The target is a CHRD domain-containing protein from Pseudomonadota.

Target sequence: MKINGLLKIALSLGVIAGATSALADEVKVQLAGSQEVPPVATEARGAADLVVNSDMTVSGKVTTTGVAATMAHIHIGKAGTNGPIALGLIRGAEGEWLVGPGAGFTEAQYAAYKAGELYFNVHSAEHKGGEIRGQIVPPPAGAMSPRQNY

Starting binder sequence: MTEEERERERDRERLAYLFRQIRRAARRGNARRLRRLARRYLRYYVPAMERQYEETKELGGDPELFRQAVPATMGQFAARVRRLLRRIAAA

This is the structural model for those sequences.
């Protein structure tokens, strides 16, 4: 009897919290010169972590090695194409590029994210159009997690 | 840590603080404060990015990419602020 009252409250609060939590994507991206258009021969590498929330806010970072990076961005474009800047990254510590505070996608950019049509790009003086690139691919919609814990 | 790294951290912390206050104003339905804070955010955002551009210029960074990135990010931020204001007006 008292358990039922507490369960209603917990489900109500859990539904709100769960809905917010269940709609966050965690995306890992590898950046390489082979993904540039045209491809760039380089030993530089990058790895990015991106969190995309259901309210279209984003957070994350890119870590790079072997590149004297001048700038880093998220761009709009399908794999094999180039496109405009969607979001500038902020220089952090050495080899680190940060999604800035308050960053998020517009509705059009969020749709592009869901379609796999955004990419990270890291620029250098030698490669002003980009030295290493990584396509941002959302996790499969509706796919079960490899962890099926209940 | 270099002085440039400390300045970048201070810029980032200021912008993070302002964005937290924007979210608070949105939760409280305070549209006037939200607009004021959004204008302050942008007033600090531009000089913060100019400082990073000056650092980048010595490394051979492309000024055209900087000129594209700042307006793109400001437009994205403004769109999000407009969305928050619409939600307040509809409440």
């Amino acid at each position: 009897m008292k358990i039922n009252g507490l369960l209603k409250i917990a489900l109500s609060l859990g539904v709100i919290a769960g809905a917010t939590s269940a709609l966050a994507d965690e995306v890992k991206v590898q950046l390489a010169g082979s993904q540039e258009v045209p491809p760039v021969a380089t030993e530089a590498r990058g790895a990015a972590d991106l969190v995309v929330n259901s309210d279209m806010t984003v957070s994350g970072k890119v870590t790079t090695t072997g590149v004297a990076a001048t700038m880093a961005h998220i761009h709009i474009g399908k794999a094999g194409t180039n496109g405009p800047i969607a979001l500038g990254l902020i220089r952090g510590a050495e080899g680190e590029w940060l999604v800035g505070p308050g960053a998020g996608f517009t509705e059009a950019q969020y749709a592009a994210y869901k379609a796999g049509e955004l990419y990270f790009n890291v620029h250098s003086a030698e490669h002003k159009g980009g030295e290493i690139r990584g396509q941002i691919v959302p996790p499969p919609a509706g796919a079960m997690s490899p962890r099926q814990n209940y | 840590m270099t002085e440039e790294e400390r300045e970048r951290e201070r810029d980032r912390e200021r912008l993070a603080y302002l964005f937290r206050q924007i979210r608070r104003a949105a939760r409280r339905g305070n549209a006037r404060r939200l607009r004021r804070l959004a204008r302050r955010y942008l007033r600090y955002y531009v000089p913060a990015m100019e400082r990073q551009y000056e650092e980048t210029k010595e490394l051979g960074g492309d000024p055209e990419l900087f000129r594209q990135a700042v307006p793109a990010t400001m437009g994205q931020f403004a769109a999000r602020v407009r969305r928050l204001l619409r939600r307040i007006a509809a409440a």

All structures and binding effects described here were computed, and none was measured.

## Design 1: R80G

R80, in the binder's third helix, hydrogen-bonded to the backbone of target G102 and A103. Mutating it to glycine was predicted to impair binding severely, so the starting design remained the incumbent. The variant could not be placed on the target with confidence. Glycine offers no side chain to fill this site and tends to destabilize helices, and either could have contributed.

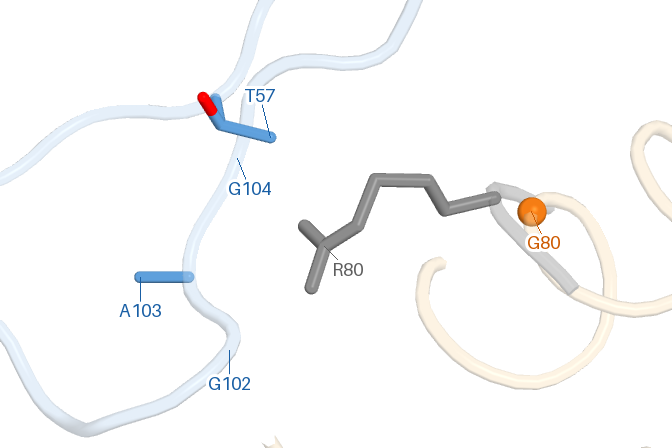
R80G laid onto the starting pose near target T57 and G102 to G104, with the old side chain gray, the new residue orange and target residues blue. Only one of the repeated predictions is pictured each time, with dashes for its possible hydrogen bonds; the text follows the consensus of the predictions, so the two can differ.

## Design 2: F66H

Binder F66, in helix 3, packed against target M71. With F66H in place, the binder was expected to bind better, and this became the incumbent. The histidine only grazed M71, but binder Y53 now packed there, while binder R12 and Q52 gained hydrogen bonds to the backbone of target R91 and L89, respectively. The smaller, more polar ring may have let the rest of the binder settle more closely.

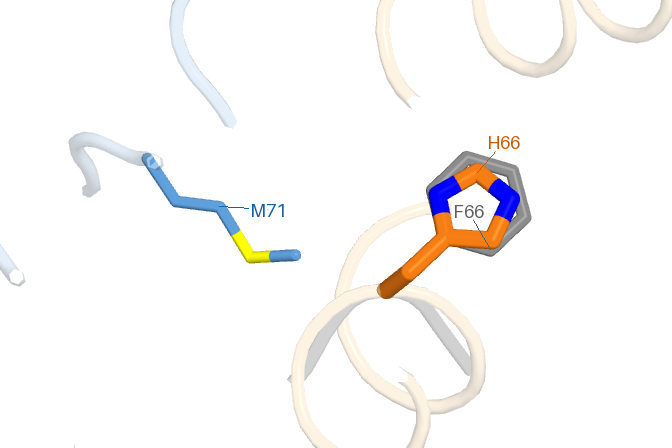
F66H beside target M71.

## Design 3: Q76L

In the incumbent, Q76 of helix 3 lay against target L87 and hydrogen-bonded to the backbone of target G104. Q76L was a neutral change for predicted binding and was not kept. Leucine packed on target L87 and Q109, perhaps compensating for the hydrogen bond. Helix 1 also shifted its contacts: binder F19 reached target P101, while L15 and A16 left it and R12 left target L98.

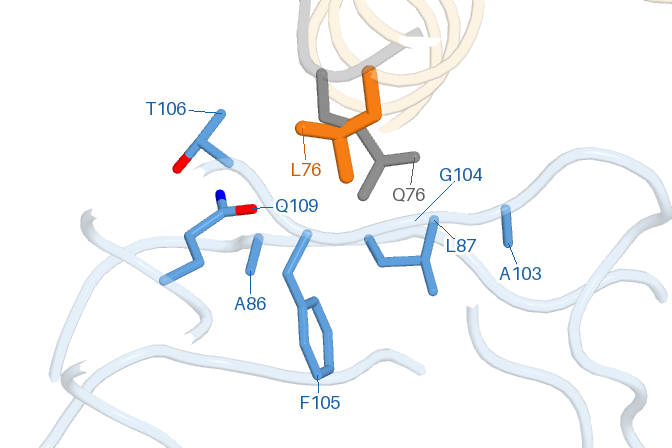
Q76L among target A86, L87, G104 and Q109.

## Design 4: Q52N, E54R, Q76N

Binder Q52, in helix 2, packed on target I90 and R91 and bonded to the backbone of target L89 and R91. Binder E54 had no stable contact, and Q76 still touched target L87 and G104. The variant was predicted to enhance affinity and became the incumbent.

N52 retained only the I90 packing, and R54 made no lasting contact. N76 hydrogen-bonded to target Q109 and the backbone of target A86 and G104. The shorter amide may have suited these polar groups, though no mutation could be credited separately.

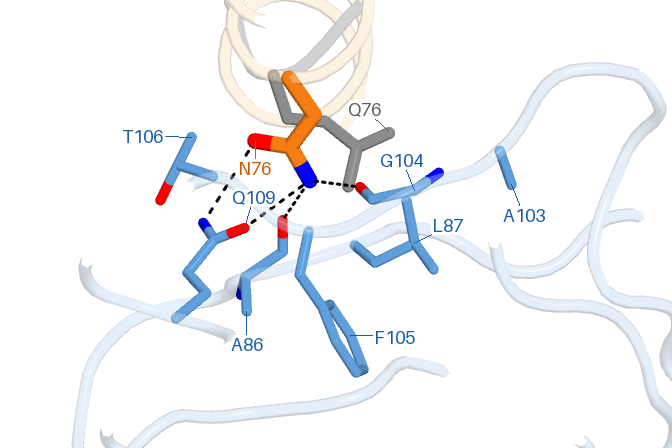
Q76N among target A86, L87, G104 and Q109.

## Design 5: R23K

Binder R23, in helix 1, had no persistent contact with the target. R23K left predicted binding essentially unmoved and was not adopted. Lysine likewise made no stable contact, and it preserved the charge.

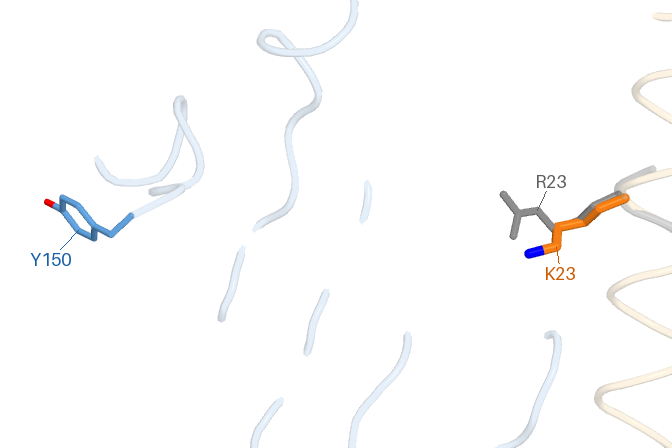
R23K with target Y150.

## Design 6: R8T, R12L, T73K

In helix 1, binder R8 lay against target R91, despite their like charges, and bonded to the backbone of R91 and G92. Binder R12 packed on target I90 and L98 and also bonded to the R91 backbone. In helix 3, T73 packed on target L87 and bonded to the G88 backbone. With all three mutations, the binder was expected to bind far worse, and the incumbent stood.

T8 made only glancing contacts, L12 packed on target P101, and K73 on target A103. The changed partners suggested a shifted pose, possibly because these positions had all lost their backbone hydrogen bonds.

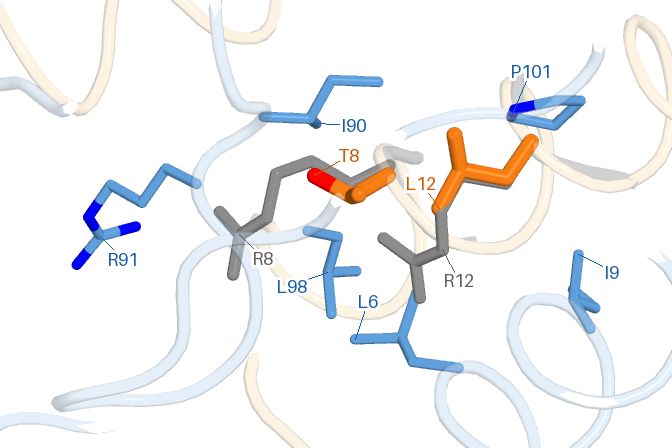
R12L and R8T, with the old binder laid onto the new pose, near target L6, I90, R91, L98 and P101.

## Design 7: N52A, A69L, R86K

Binder N52 packed on target I90. In helix 3, A69 packed on target I85 and R86 had no stable partner. Together the mutations were a setback for predicted binding and were dropped.

A52 lost its contact, L69 stayed on I85, and K86 remained unengaged. Binder L15, M49 and T73 lost packing, while the loop after helix 2 gained contacts with target K128. Leucine may have been too bulky at 69, but its effect was not isolated.

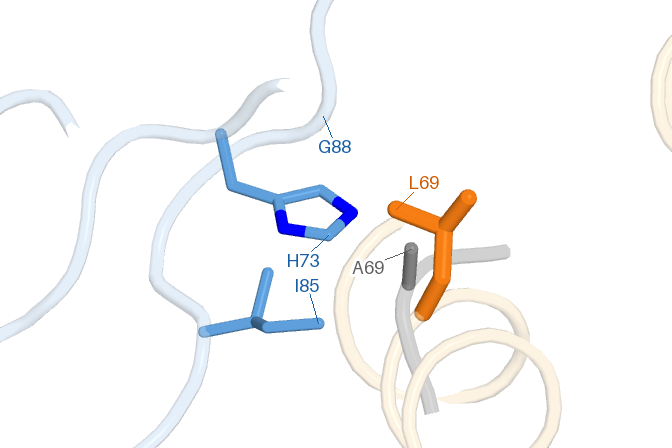
A69L near target H73, I85 and G88.

## Design 8: R8A, F19W, G61A

Binder R8 engaged target R91 and G92, F19 in helix 1 rested on target G102, and the loop residue G61 skimmed target T70 and M71. This variant was predicted to lower affinity sharply and was discarded.

A8 scarcely reached R91, W19 stayed on G102, and A61 packed on T70. Binder Y45 took over from M49 on target I90. The lost arginine bonds, the larger ring and a less flexible loop were all possible causes, which the contacts could not separate.

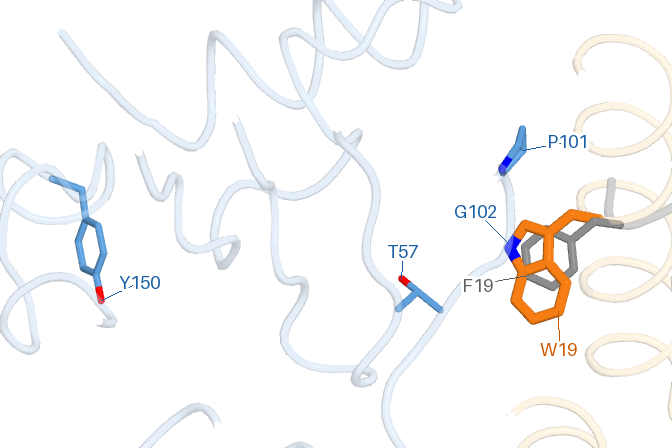
F19W near target T57, P101, G102 and Y150.

## Design 9: L15F, E55R, L65D

Binder L15 packed on target P101, and E55 in helix 2 formed a salt bridge with target R91. L65, in helix 3, sat against target M71, H73, I85 and H123. The combination was predicted to impair binding, so the incumbent was retained.

F15 kept the proline contact, R55 put a positive charge beside R91, and D65 touched only M71 and H73. Charge repulsion and a carboxylate on a largely nonpolar patch were both plausible costs.

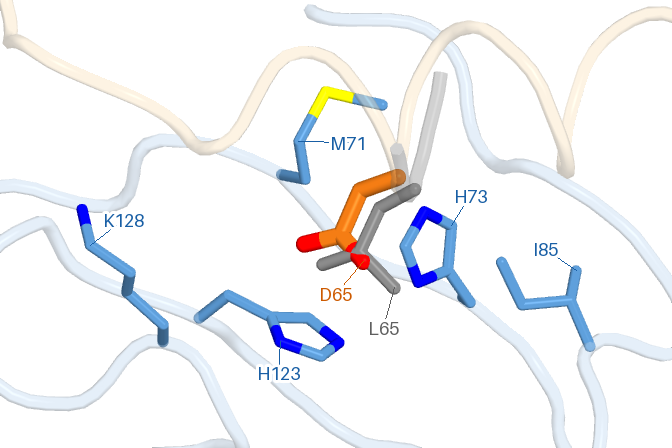
L65D among target M71, H73, I85, H123 and K128.

## Design 10: A69F

Binder A69 presented its methyl group to target I85. With phenylalanine there, the binder was expected to bind much worse, and the mutation was not kept. F69 packed on target G88 instead. Binder T73 lost its packing on target L87, and binder E55 lost its salt bridge. Along with the leucine in design 7, this suggested that a large side chain here displaces the neighboring contacts.

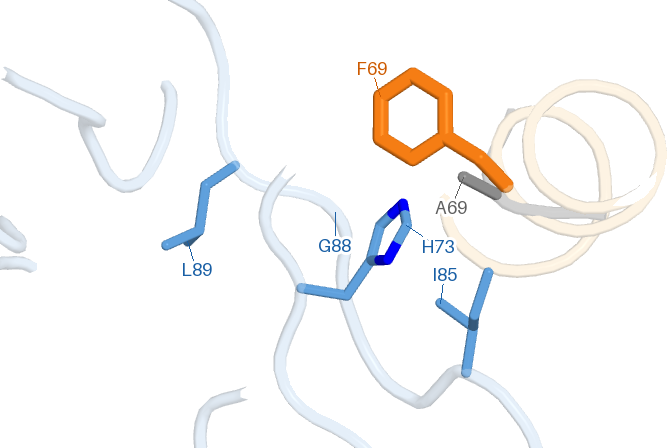
A69F near target H73, I85, G88 and L89.

## Design 11: R80V

By now, binder R80 packed on target T57 and bonded to the backbone of target G102. R80V was an improvement for predicted binding and became the incumbent. Valine packed on target T57 and G104. Nearby, binder N76 gained packing on target L87, A79 reached target T106, and R83 bonded to the backbone of target D55.

A compact nonpolar side chain apparently let helix 3 sit closer. The loss with glycine, seen in an earlier background, may therefore have reflected missing packing or helix stability more than the missing arginine.

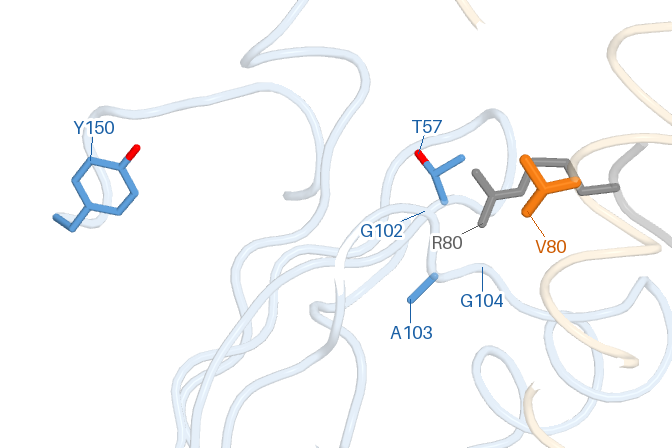
R80V near target T57 and G102 to G104.

## Design 12: R86K

In the new incumbent, binder R86 formed a salt bridge with target E107. R86K was predicted to preserve affinity and was not carried forward. Lysine made no stable contact, so this bridge seemed dispensable, perhaps because binder R83 also paired with E107.

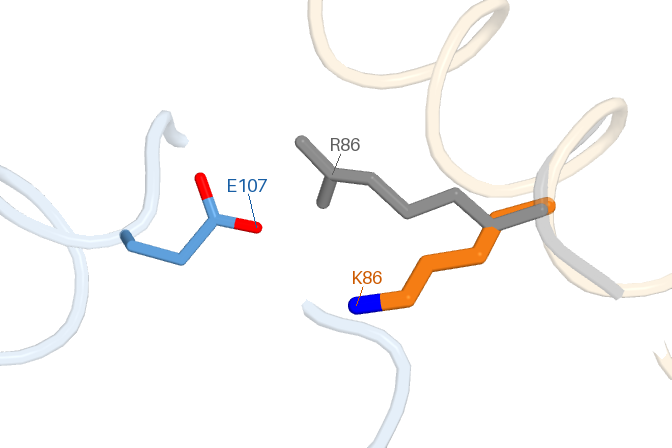
R86K beside target E107.

## Design 13: T56S

Binder T56, in helix 2, packed on target T70. T56S did not shift predicted binding, and the incumbent stayed. Serine kept that packing and hydrogen-bonded to the T70 backbone and to target R91, while binder N52 gained contacts with target I90 and R91. These additions brought no evident benefit.

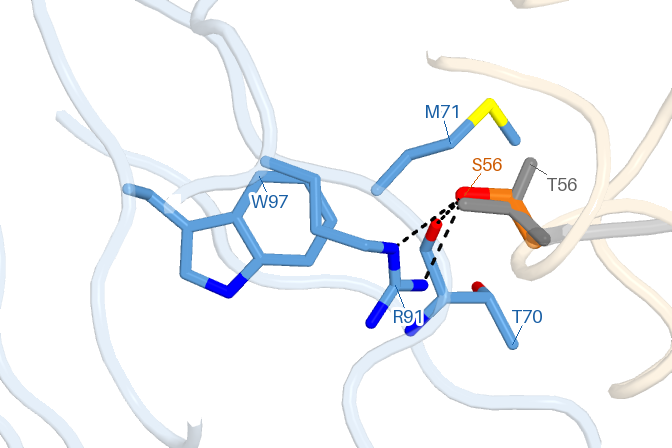
T56S near target T70, M71, R91 and W97.

## Design 14: A72Q

Binder A72, in helix 3, only brushed target I85 and A86. With A72Q, the binder was expected to bind about the same, and alanine was retained. Glutamine packed on A86, suggesting that this position, unlike 69, had room to spare.

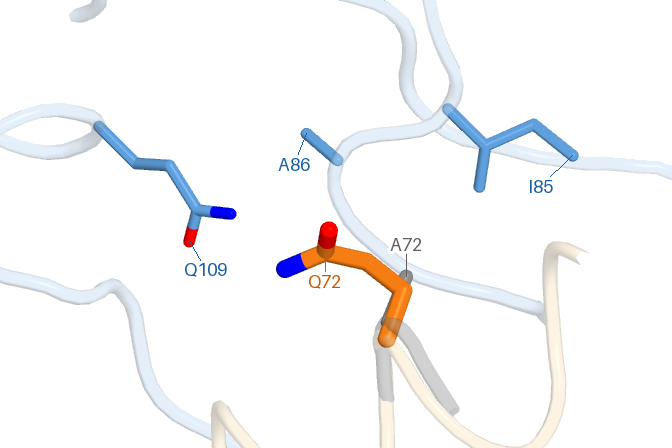
A72Q near target I85, A86 and Q109.

## Design 15: R83T

Binder R83, in helix 3, bonded to the backbone of target D55 and F105, packed on target M56 and formed a salt bridge with target E107. R83T was a predicted setback for binding and was dropped. Threonine hardly reached M56, and new packing by binder N76 and F77 did not compensate. The site probably needed arginine's reach and its charged, hydrogen-bonding tip.

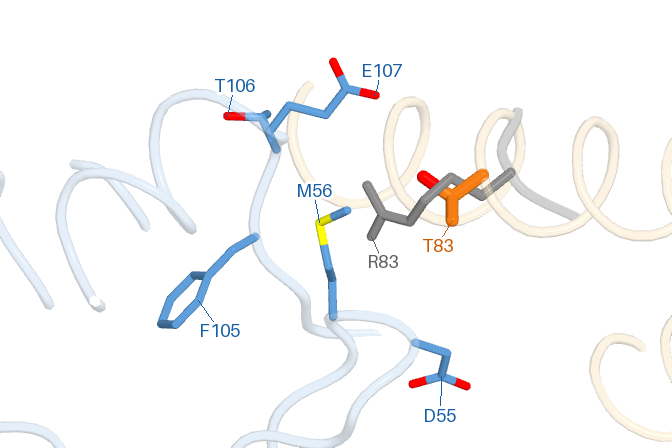
R83T among target D55, M56, F105 and E107.

## Design 16: E55D

Binder E55 was paired with target R91. The E55D variant was computed to preserve affinity and was not adopted. The shorter aspartate made only marginal contact with R91, while binder N52 gained a bond to its backbone. The salt bridge thus appeared replaceable, at least with the negative charge retained.

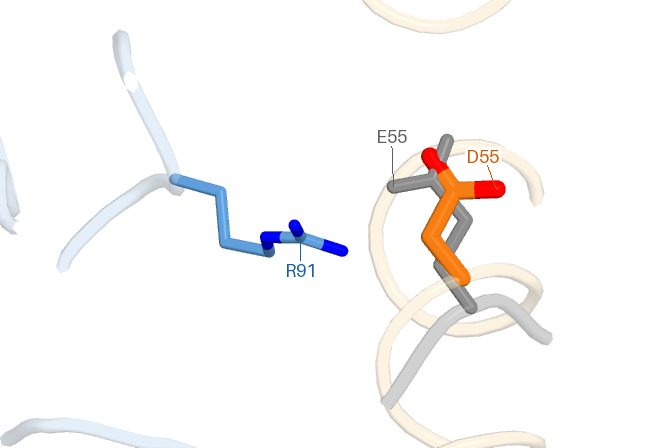
E55D beside target R91.

## Design 17: T56G

Binder T56 still rested on target T70. T56G made little difference to predicted binding, leaving the incumbent in place. Glycine grazed target T70 and R91, and binder N52 again picked up contacts with target I90 and R91. As with serine, the result implied that the threonine side chain was not essential.

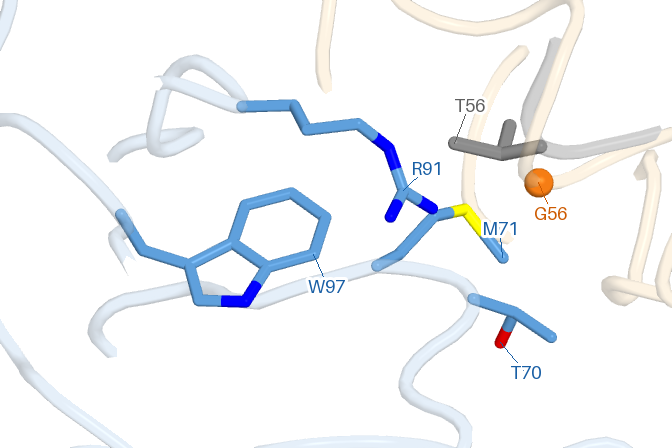
T56G near target T70, M71, R91 and W97.

## Design 18: R8E

Binder R8 bonded to the backbone of target R91 and G92 while lying close to R91's positive charge. With R8E, the binder was expected to bind about equally well, and arginine was kept. Glutamate formed a salt bridge with R91, and binder N52 gained contacts there too, perhaps offsetting the lost bonds. Arginine was therefore not required at 8, although the threonine and alanine of designs 6 and 8 were never tested alone.

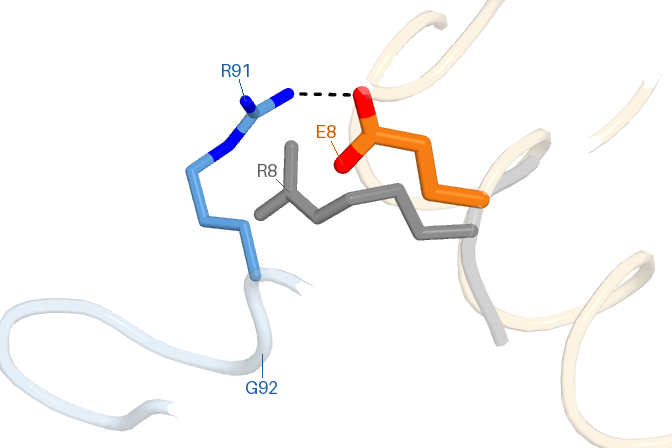
R8E beside target R91 and G92.

## What the predictions favored

The best design overall was design 11, carrying Q52N, E54R, F66H, Q76N and R80V. It had a confidently modelled interface and was predicted to bind far better than the start.

Final binder sequence: MTEEERERERDRERLAYLFRQIRRAARRGNARRLRRLARRYLRYYVPAMERNYRETKELGGDPELHRQAVPATMGNFAAVVRRLLRRIAAA

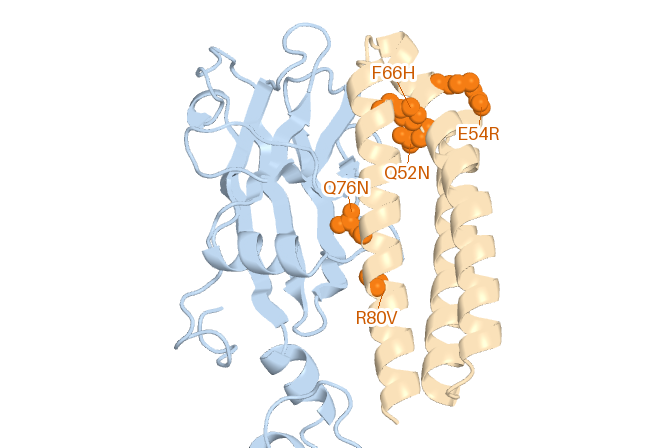
The final complex, with the target pale blue, the binder pale orange and the side chains that differ from the start as orange spheres.

The predictions most clearly favored a close fit along binder helix 3. That meant a small residue at 69 against target I85, a compact nonpolar one at 80 against target T57 and G104, and arginine at 83 reaching target D55, F105 and E107. Histidine was preferred to phenylalanine at 66. Support came only from combined mutations for leucine at 65 on the target's M71 patch, threonine at 73 by target L87 and G88, and asparagine at 76 bonding to target A86, G104 and Q109.

Binder helices 1 and 2 covered target I90, R91, L98 and P101, through R12, L15, A16 and M49 among others. Around target R91, the models accepted either charge at binder position 8, either acid at 55, and serine or glycine at 56. Positions 23, 72 and 86 also tolerated the mutations tried.

The predictions argued against bulk at binder position 69, glycine at 80 and a short side chain at 83. More tentatively, they disfavored aspartate at 65, a positive charge at 55, and giving up the backbone hydrogen bonds of 8, 12 and 73 together.